Mutating an antibody Fv against a PadR C-terminal domain protein

The target, transcription regulator PadR C-terminal domain-containing protein: MLLRLRAAAVVGTDGLEADLRRHRELHARQLAEYREIERRDFPPGKDGPEDRLRHLVLRAGIDLETFWTQWLDHALSEFARLPDTARE

The starting heavy (HC) and light (LC) chains, each numbered sequentially: VH: EVQLQQSGAELVKPGASVKLSCTASGFEFTDYDIHWVKQRPEQGLEWIGRIEPYNGDTRYDPKFQGKATITADTSSNSAYLQVSSLTSEDTAVYYCARSIIFIDNLNYWGQGTSVTVSS VL: DIQMTQTTSSLSASLGDRVTISCRASQDIRLNLNWYQQKPDGTVKLLIYYSYMLRSGVPSRFSGSGSGTDYSLTISNLEQEDVATYFCQQDFSYPLTFGGGTKLEIK

Modelled complex:
């Protein structure tokens, strides 16, 4: 993804918007699934040692997917602001 | 650029209904949820509800269930808020805002529509 | 419903100051906390999402922190353009709820 964005000024942007949308959707869906798992499996007060370690791993996934979803949304906004010649 | 353009100010009588519009541009309308937020004078923000334009699904704050109706028209890239049985409590600025699907931070807001309910 | 409380409704500070605005949730919201700026003309913008993530295009003098029930927005090197009302909002569960707002003025 990032390599393709970096190359876009040279080889053009054909299909790039569709790829950005697809990746944003995948990350947003994964984030929604992780948040549901958090509500279901880690309710407040569930603090056993194994629960804390499992929750820590889940939290890393939530943080990562939150970042990518928002970054891809920003990237799509920047793509939409490109001049027509840059998008050809 | 991402824009949410809202309809103009409304002066309406008690007991009537009002329908506000929010027209989206600069993004794929069906990739996002559209939310409505109320702000009474000198007061904070109240979430009314949201719609998923893709499938028409809505969610409301229970306080607004039956009072507010949110709809969308994907052919015009527009969302609508209808507020019925108007009283002085409905005098407010009404904002539309968008969020990415599955996420509920409101990353772009319209300019707001002022509704004044007076006899 | 999750109640969001901003106990400070109004704040005065000087240019260049560092200010902190607090927000408390009635239950653990797991970092699902957003900050908005409403300018005097009514314009509303998202500043911070997920407690600490700065939205692209927002000046780096804005930062967010907190977890569980207690969250903060910090503005360093206060500028004239920062005159606004700041709202927190939780997106952990429906209905979405906002804090009462903190109005920031420059003296």
């Amino acid at each position: 993804m990032l390599l393709r964005l970096r190359a876009a000024a040279v080889v053009g942007t054909d299909g790039l918007e569709a790829d950005l949308r697809r990746h944003r959707e995948l990350h947003a869906r994964q984030l929604a699934e992780y948040r549901e798992i958090e509500r279901r499996d880690f309710p407040p007060g569930k603090d056993g040692p194994e629960d804390r370690l499992r929750h820590l791993v889940l939290r890393a996934g939530i943080d990562l997917e939150t970042f990518w979803t928002q970054w891809l949304d920003h990237a799509l906004s920047e793509f939409a602001r490109l001049p027509d010649t840059a998008r050809e | 650029e991402v824009q949410l353009q809202q309809s103009g100010a409304e002066l309406v009588k008690p007991g009537a209904s009002v329908k506000l519009s929010c027209t989206a541009s600069g993004f794929e309308f069906t990739d996002y949820d559209i939310h409505w937020v109320k702000q009474r004078p000198e007061q904070g923000l109240e979430w009314i509800g949201r719609i998923e334009p893709y499938n028409g699904d809505t969610r409301y704050d229970p306080k607004f269930q039956g009072k507010a109706t949110i709809t969308a028209d994907t052919s015009s890239n527009s969302a609508y808020l209808q507020v019925s049985s108007l009283t002085s409590e409905d005098t407010a600025v009404y904002y539309c805002a968008r969020s990415i699907i599955f996420i509920d931070n409101l990353n772009y807001w319209g300019q707001g529509t002022s509704v004044t309910v007076s006899s | 419903d999750i109640q969001m409380t901003q106990t400070t409704s109004s704040l005065s500070a000087s240019l260049g100051d560092r200010v902190t605005i607090s927000c408390r949730a009635s239950q653990d919201i797991r970092l699902n906390l957003n900050w908005y700026q409403q300018k005097p003309d009514g314009t509303v913008k998202l500043l911070i999402y997920y407690s600490y993530m700065l939205r692209s295009g927002v000046p780096s003098r804005f930062s967010g922190s907190g977890s569980g029930t207690d969250y903060s927005l910090t503005i360093s090197n206060l500028e004239q353009e920062d005159v606004a009302t700041y709202f927190c909002q939780q997106d952990f569960s429906y209905p979405l709820t906002f804090g009462g707002g903190t109005k920031l003025e420059i003296k």

All structures and effects described here came from prediction, not measurement, and real binding may differ.

Step 1. HC Y32→G in CDR-H1 with LC N32→W in CDR-L1 was predicted to be unfavorable. One mutation removed an aromatic ring and the other added one, but neither this variant nor the starting design could be placed reliably on the target. The start remained the working design.

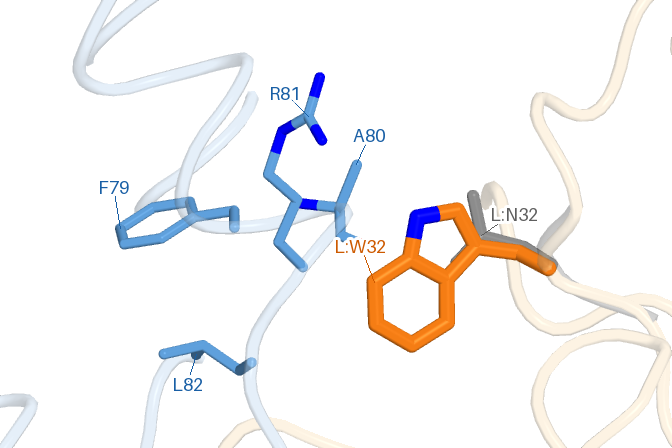
LC N32→W near target F79, A80, R81 and L82, with the old binder laid onto the new pose (old side chain gray, new orange, target residues blue). In every panel, a dashed line is a polar contact in that particular model; a bond that most other predictions lack is treated as absent in the text.

Step 2. Following LC Y50→S in CDR-L2, the binder was predicted to bind more weakly. Serine kept a hydroxyl and gave up the ring, but the pose stayed too uncertain to say what that cost.

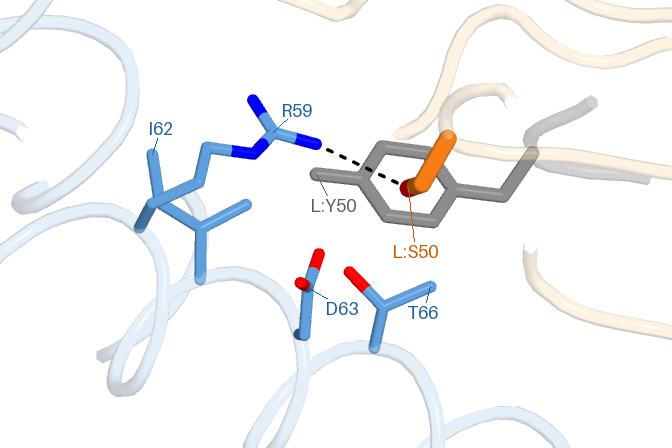
LC Y50→S with target R59, I62, D63 and T66.

Step 3. The bottom line on HC D33→L in CDR-H1 plus LC L31→G in CDR-L1 was poorer predicted binding. A charge and a hydrophobic side chain were lost, with no dependable contacts to explain the result.

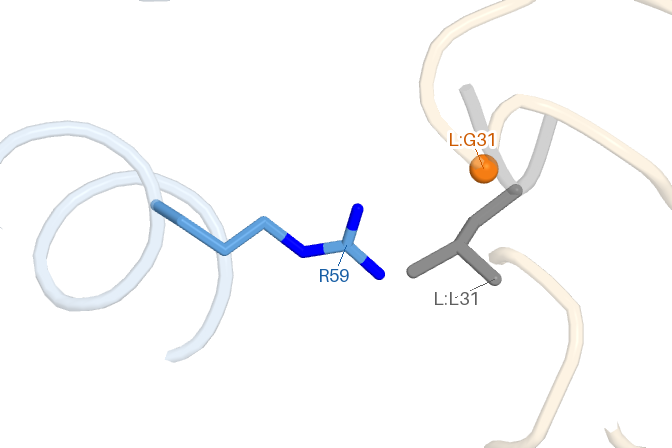
LC L31→G with target R59.

Step 4. HC I101→L and N105→P in CDR-H3, with LC Y52→K in CDR-L2, came out behind the working design in the prediction. Proline restricts a loop and lysine adds positive charge, but the placement was still unresolved and no single mutation could be blamed.

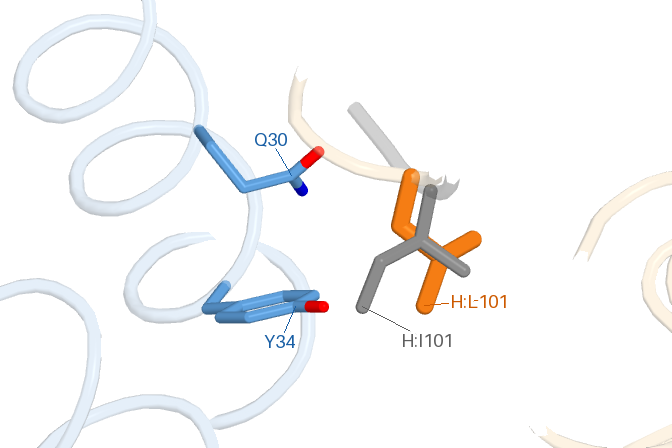
HC I101→L near target Q30 and Y34, with the old binder laid onto the new pose.

Step 5. For LC R30→H in CDR-L1, the predicted outcome was a loss of affinity. Histidine is shorter than arginine and mostly neutral, though without a settled pose the cause was unclear. The start was kept.

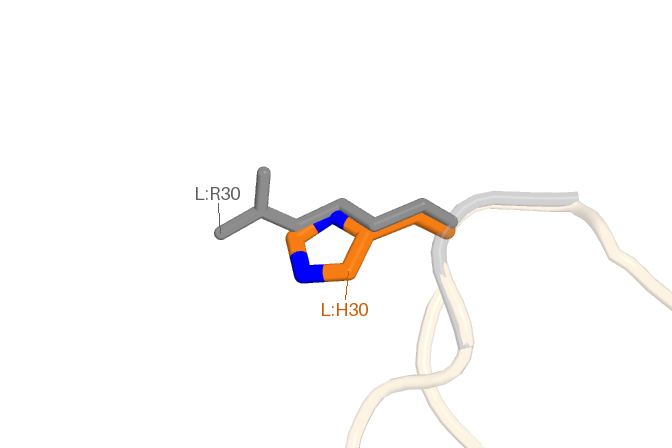
LC R30→H, with the old binder laid onto the new pose and no target residue close enough to draw.

Step 6. LC Y52→R and S56→F in CDR-L2, with LC F92→W in CDR-L3, were predicted to be favorable, and a credible pose emerged. LC R52 formed a salt bridge with target D63, while LC F56 lay against the target's aromatic W71 and H74. LC W92 rested on target E38 and R39 and made a backbone hydrogen bond to R39. Opposite charges and broad rings plausibly suited these helical surfaces, but the mutations shared the credit. This became the working design.

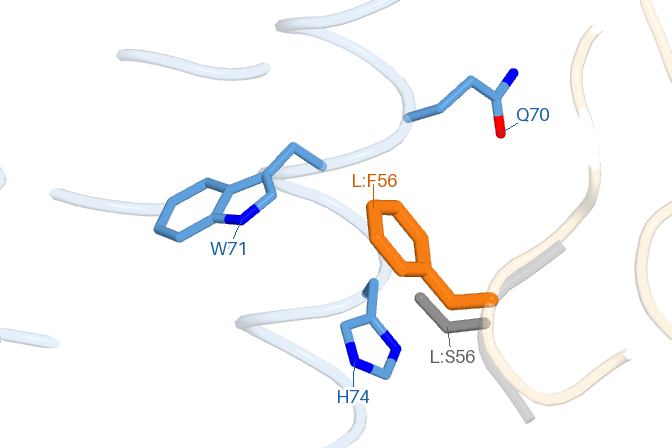
LC S56→F with target Q70, W71 and H74.

Step 7. Following LC R30→Y in CDR-L1, weaker binding was expected. Despite lying near the like-charged target R59, the arginine had leaned on target E38 and H55 and hydrogen-bonded to the loop backbone at F42 and P43. With tyrosine the pose became uncertain, suggesting that arginine's long, hydrogen-donating side chain helped secure it.

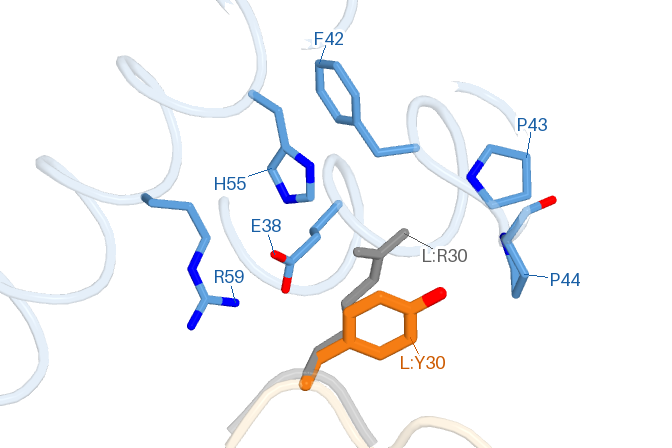
LC R30→Y with target E38, F42, P43, P44, H55 and R59.

Step 8. HC Y32→F in CDR-H1 plus LC L31→F in CDR-L1 meant poorer predicted binding. HC Y32 had hydrogen-bonded to target R24 and D73, and LC L31 had rested against target R59. The variant had no reliable placement; the missing hydroxyl, the added bulk or both could have been responsible.

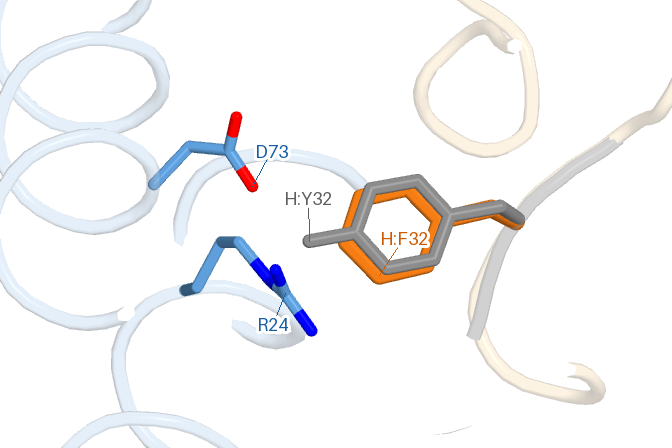
HC Y32→F with target R24 and D73, the variant laid onto the earlier design's pose.

Step 9. LC D28→S in CDR-L1 with LC Y50→F in CDR-L2 was predicted to fall far behind the working design. LC D28 had touched target P44, while LC Y50 had hydrogen-bonded to target R59 and covered I62, D63 and T66. The pose dissolved into uncertainty. Phenylalanine cannot make that hydrogen bond, a possible cause that this pair did not isolate.

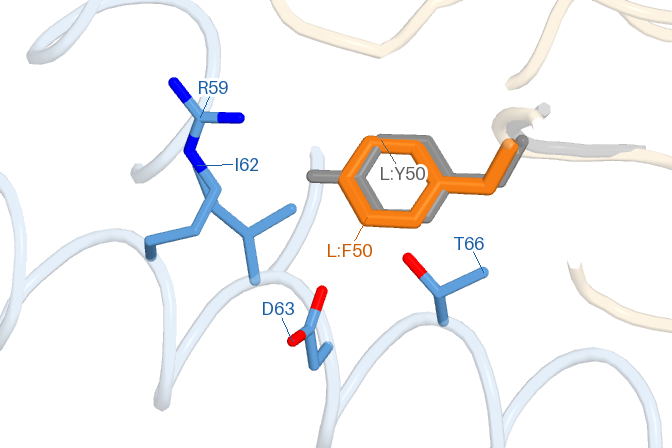
LC Y50→F with target R59, I62, D63 and T66.

Step 10. For LC Y49→L, in the framework beside CDR-L2, the prediction was a gain of affinity. Tyrosine had contacted target T66 and Q70, and leucine kept only Q70. However, LC M53 now reached target F67, and LC F56 reached Q70. The smaller side chain may have let its neighbors settle against the helix. The mutation was carried forward.

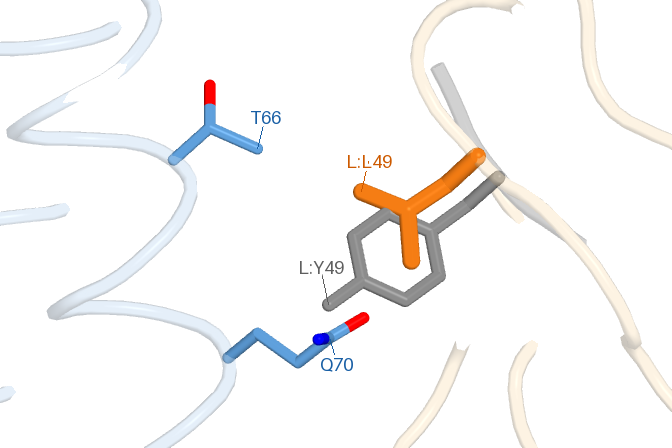
LC Y49→L with target T66 and Q70.

Step 11. LC R52→Y with LC R55→Y, both in CDR-L2, had essentially no predicted effect. The salt bridge to target D63 became a hydrogen bond, and LC residue 55 only grazed the target either way. LC M53 traded target F67 for D63. A neutral donor therefore seemed acceptable opposite D63, at least in this pairing, but the working design stayed unchanged.

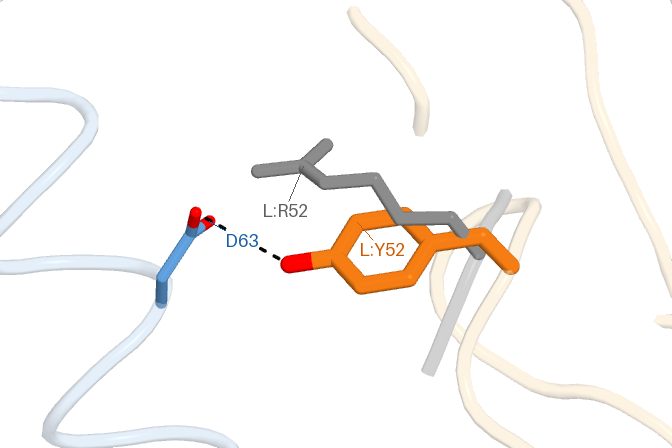
LC R52→Y with target D63.

Step 12. Following HC Y32→N in CDR-H1 and HC Y108→H in CDR-H3, the binder was predicted to bind more strongly. Asparagine kept the hydrogen bond to target R24 but let go of D73, and histidine lost the tyrosine's faint touch on target S77. HC D31 exchanged its salt bridge with R24 for a backbone hydrogen bond, and LC Y50 regained its bond to target R59. Meanwhile HC F102 left target A32 and HC N107 lost its bond to D73. These mixed changes did not clearly explain the gain. Both mutations entered the working design.

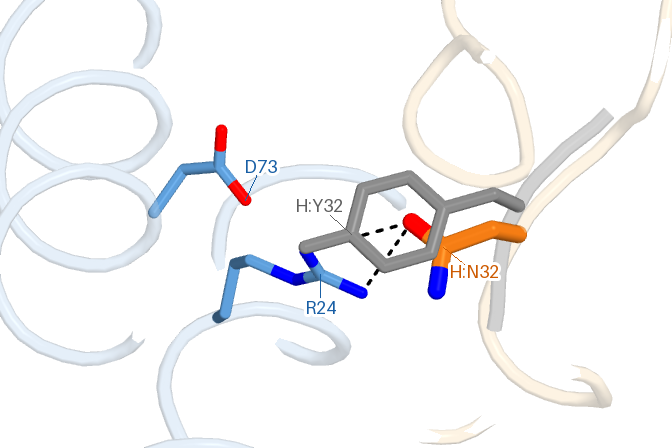
HC Y32→N with target R24 and D73.

Step 13. The verdict on HC D31→E in CDR-H1 was poorer predicted binding. Glutamate kept the salt bridge to target R21 and the backbone hydrogen bond to R24. Being longer, it also lay along R21, while HC E28 lost its contact there, and it approached the negative target E25. Crowding or repulsion may have outweighed small gains elsewhere.

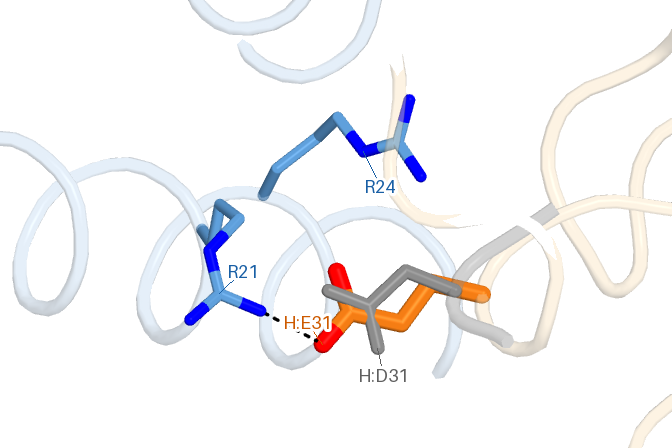
HC D31→E with target R21 and R24.

Step 14. HC G26→R and N32→H in CDR-H1, with LC S56's replacement mutated again as F56→T in CDR-L2, finished far behind the working design in the prediction. HC R26 found no lasting partner where glycine had brushed target A80, and HC H32 lost the hydrogen bond to target R24. LC T56 kept target H74 but not W71, and LC Y50 lost its bond to R59. Both chains gave up contacts, so the blame could not be divided.

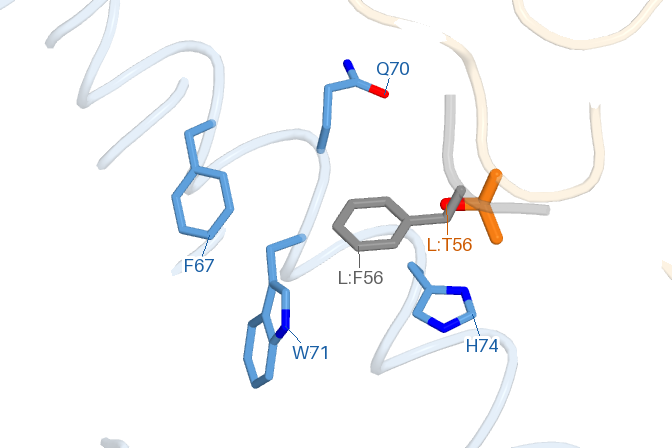
LC F56→T with target F67, Q70, W71 and H74.

Step 15. For HC I103→G with HC H108→Y, both in CDR-H3, the predicted outcome was a gain of affinity. Isoleucine had sat against target A28 and L31, whereas glycine merely skimmed R35. The restored tyrosine lightly touched target D73 and S77. HC F102 recovered target A32, HC N107 its hydrogen bond to D73, and LC D28 its contact with P44. A more flexible loop may have seated better, though the tyrosine could also account for the gain. Both were carried forward.

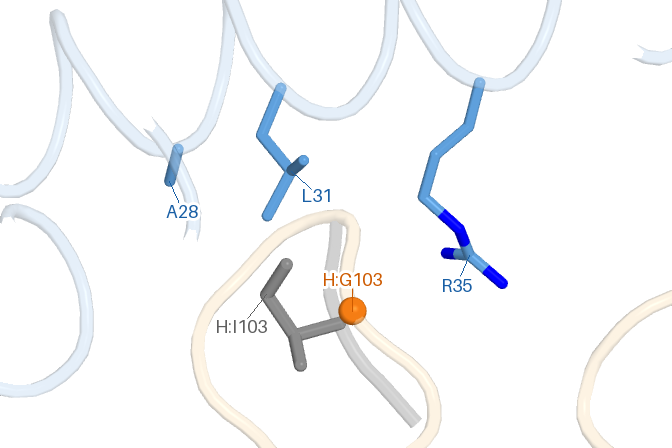
HC I103→G with target A28, L31 and R35.

Step 16. HC D31→E in CDR-H1 with LC R30→Y in CDR-L1 was predicted to be unfavorable. Glutamate again held target R21 and R24. Tyrosine lay against target E38, P44 and H55 and kept the hydrogen bond to the F42 backbone, but lost the bond to P43 and the salt bridge that arginine had by then formed with D47. Each mutation had also fared worse alone.

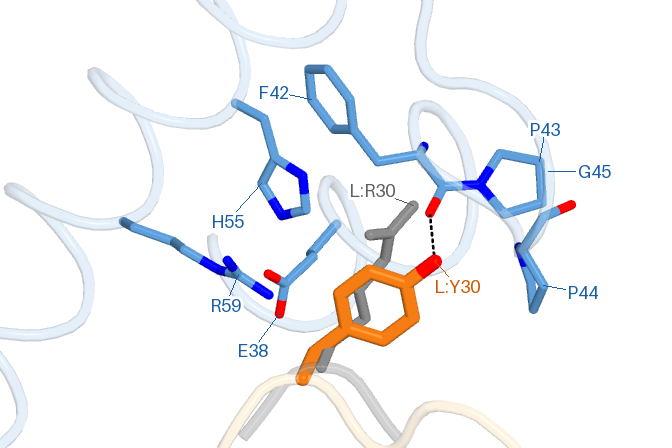
LC R30→Y with target E38, F42, P43, P44, G45, H55 and R59.

Step 17. Following HC D31→E in CDR-H1, HC Y54→G in CDR-H2 and LC R30→Y in CDR-L1, the binder was predicted to bind about as strongly as before. HC E31 kept target R21 and R24, and LC Y30 again lacked the links to P43 and D47. Comparison with step 16 suggested that the glycine offset the penalty, but contacts did not explain how, since HC residue 54 had no steady partner in either form. The working design was retained.

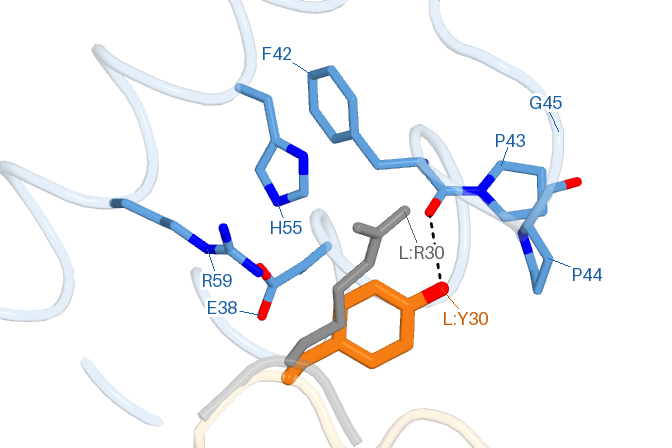
LC R30→Y with target E38, F42, P43, P44, G45, H55 and R59.

The best design overall came from step 15: VH: EVQLQQSGAELVKPGASVKLSCTASGFEFTDNDIHWVKQRPEQGLEWIGRIEPYNGDTRYDPKFQGKATITADTSSNSAYLQVSSLTSEDTAVYYCARSIIFGDNLNYWGQGTSVTVSS VL: DIQMTQTTSSLSASLGDRVTISCRASQDIRLNLNWYQQKPDGTVKLLILYSRMLRFGVPSRFSGSGSGTDYSLTISNLEQEDVATYFCQQDWSYPLTFGGGTKLEIK

It carried HC Y32→N and I103→G, with LC Y49→L, Y52→R, S56→F and F92→W. Its predicted binding was far better than the start's, with moderate confidence in the interface.

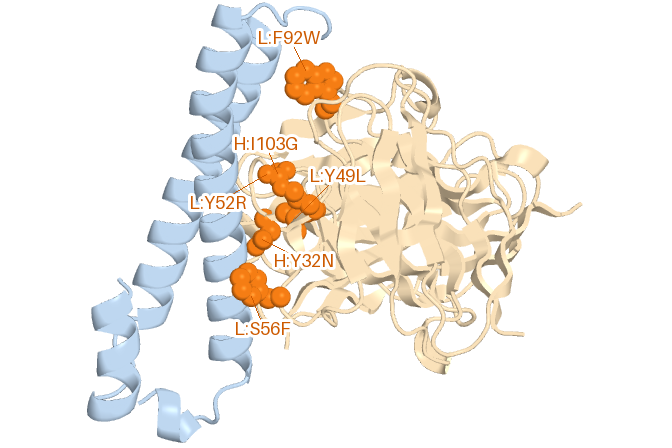
The final complex, with the target pale blue, the binder pale orange and side chains that differ from the start as orange spheres.

On the light chain, the predictions favored an aromatic LC F56 against target F67, Q70, W71 and H74, with a compact leucine at LC 49. They favored hydrogen-bond donors at LC 50 and 52, facing target R59 and D63, and a broad LC W92 over E38 and R39. LC R30 held the target loop at F42, P43 and D47, while LC N32 and D91 met target R35.

On the heavy chain, they favored a short acid at HC 31 for target R21 and a polar asparagine at HC 32 for R24. HC R98 and N107 engaged target D73, and the hydrophobic HC I100 and F102 covered the helices beside a small HC G103. Several of these preferences rested on grouped mutations or on contacts alone. The predictions argued most directly against replacing LC R30 with histidine or tyrosine, shrinking LC Y50 to serine and lengthening HC D31, and more tentatively against removing the hydroxyl at LC 50 or the ring at LC 56.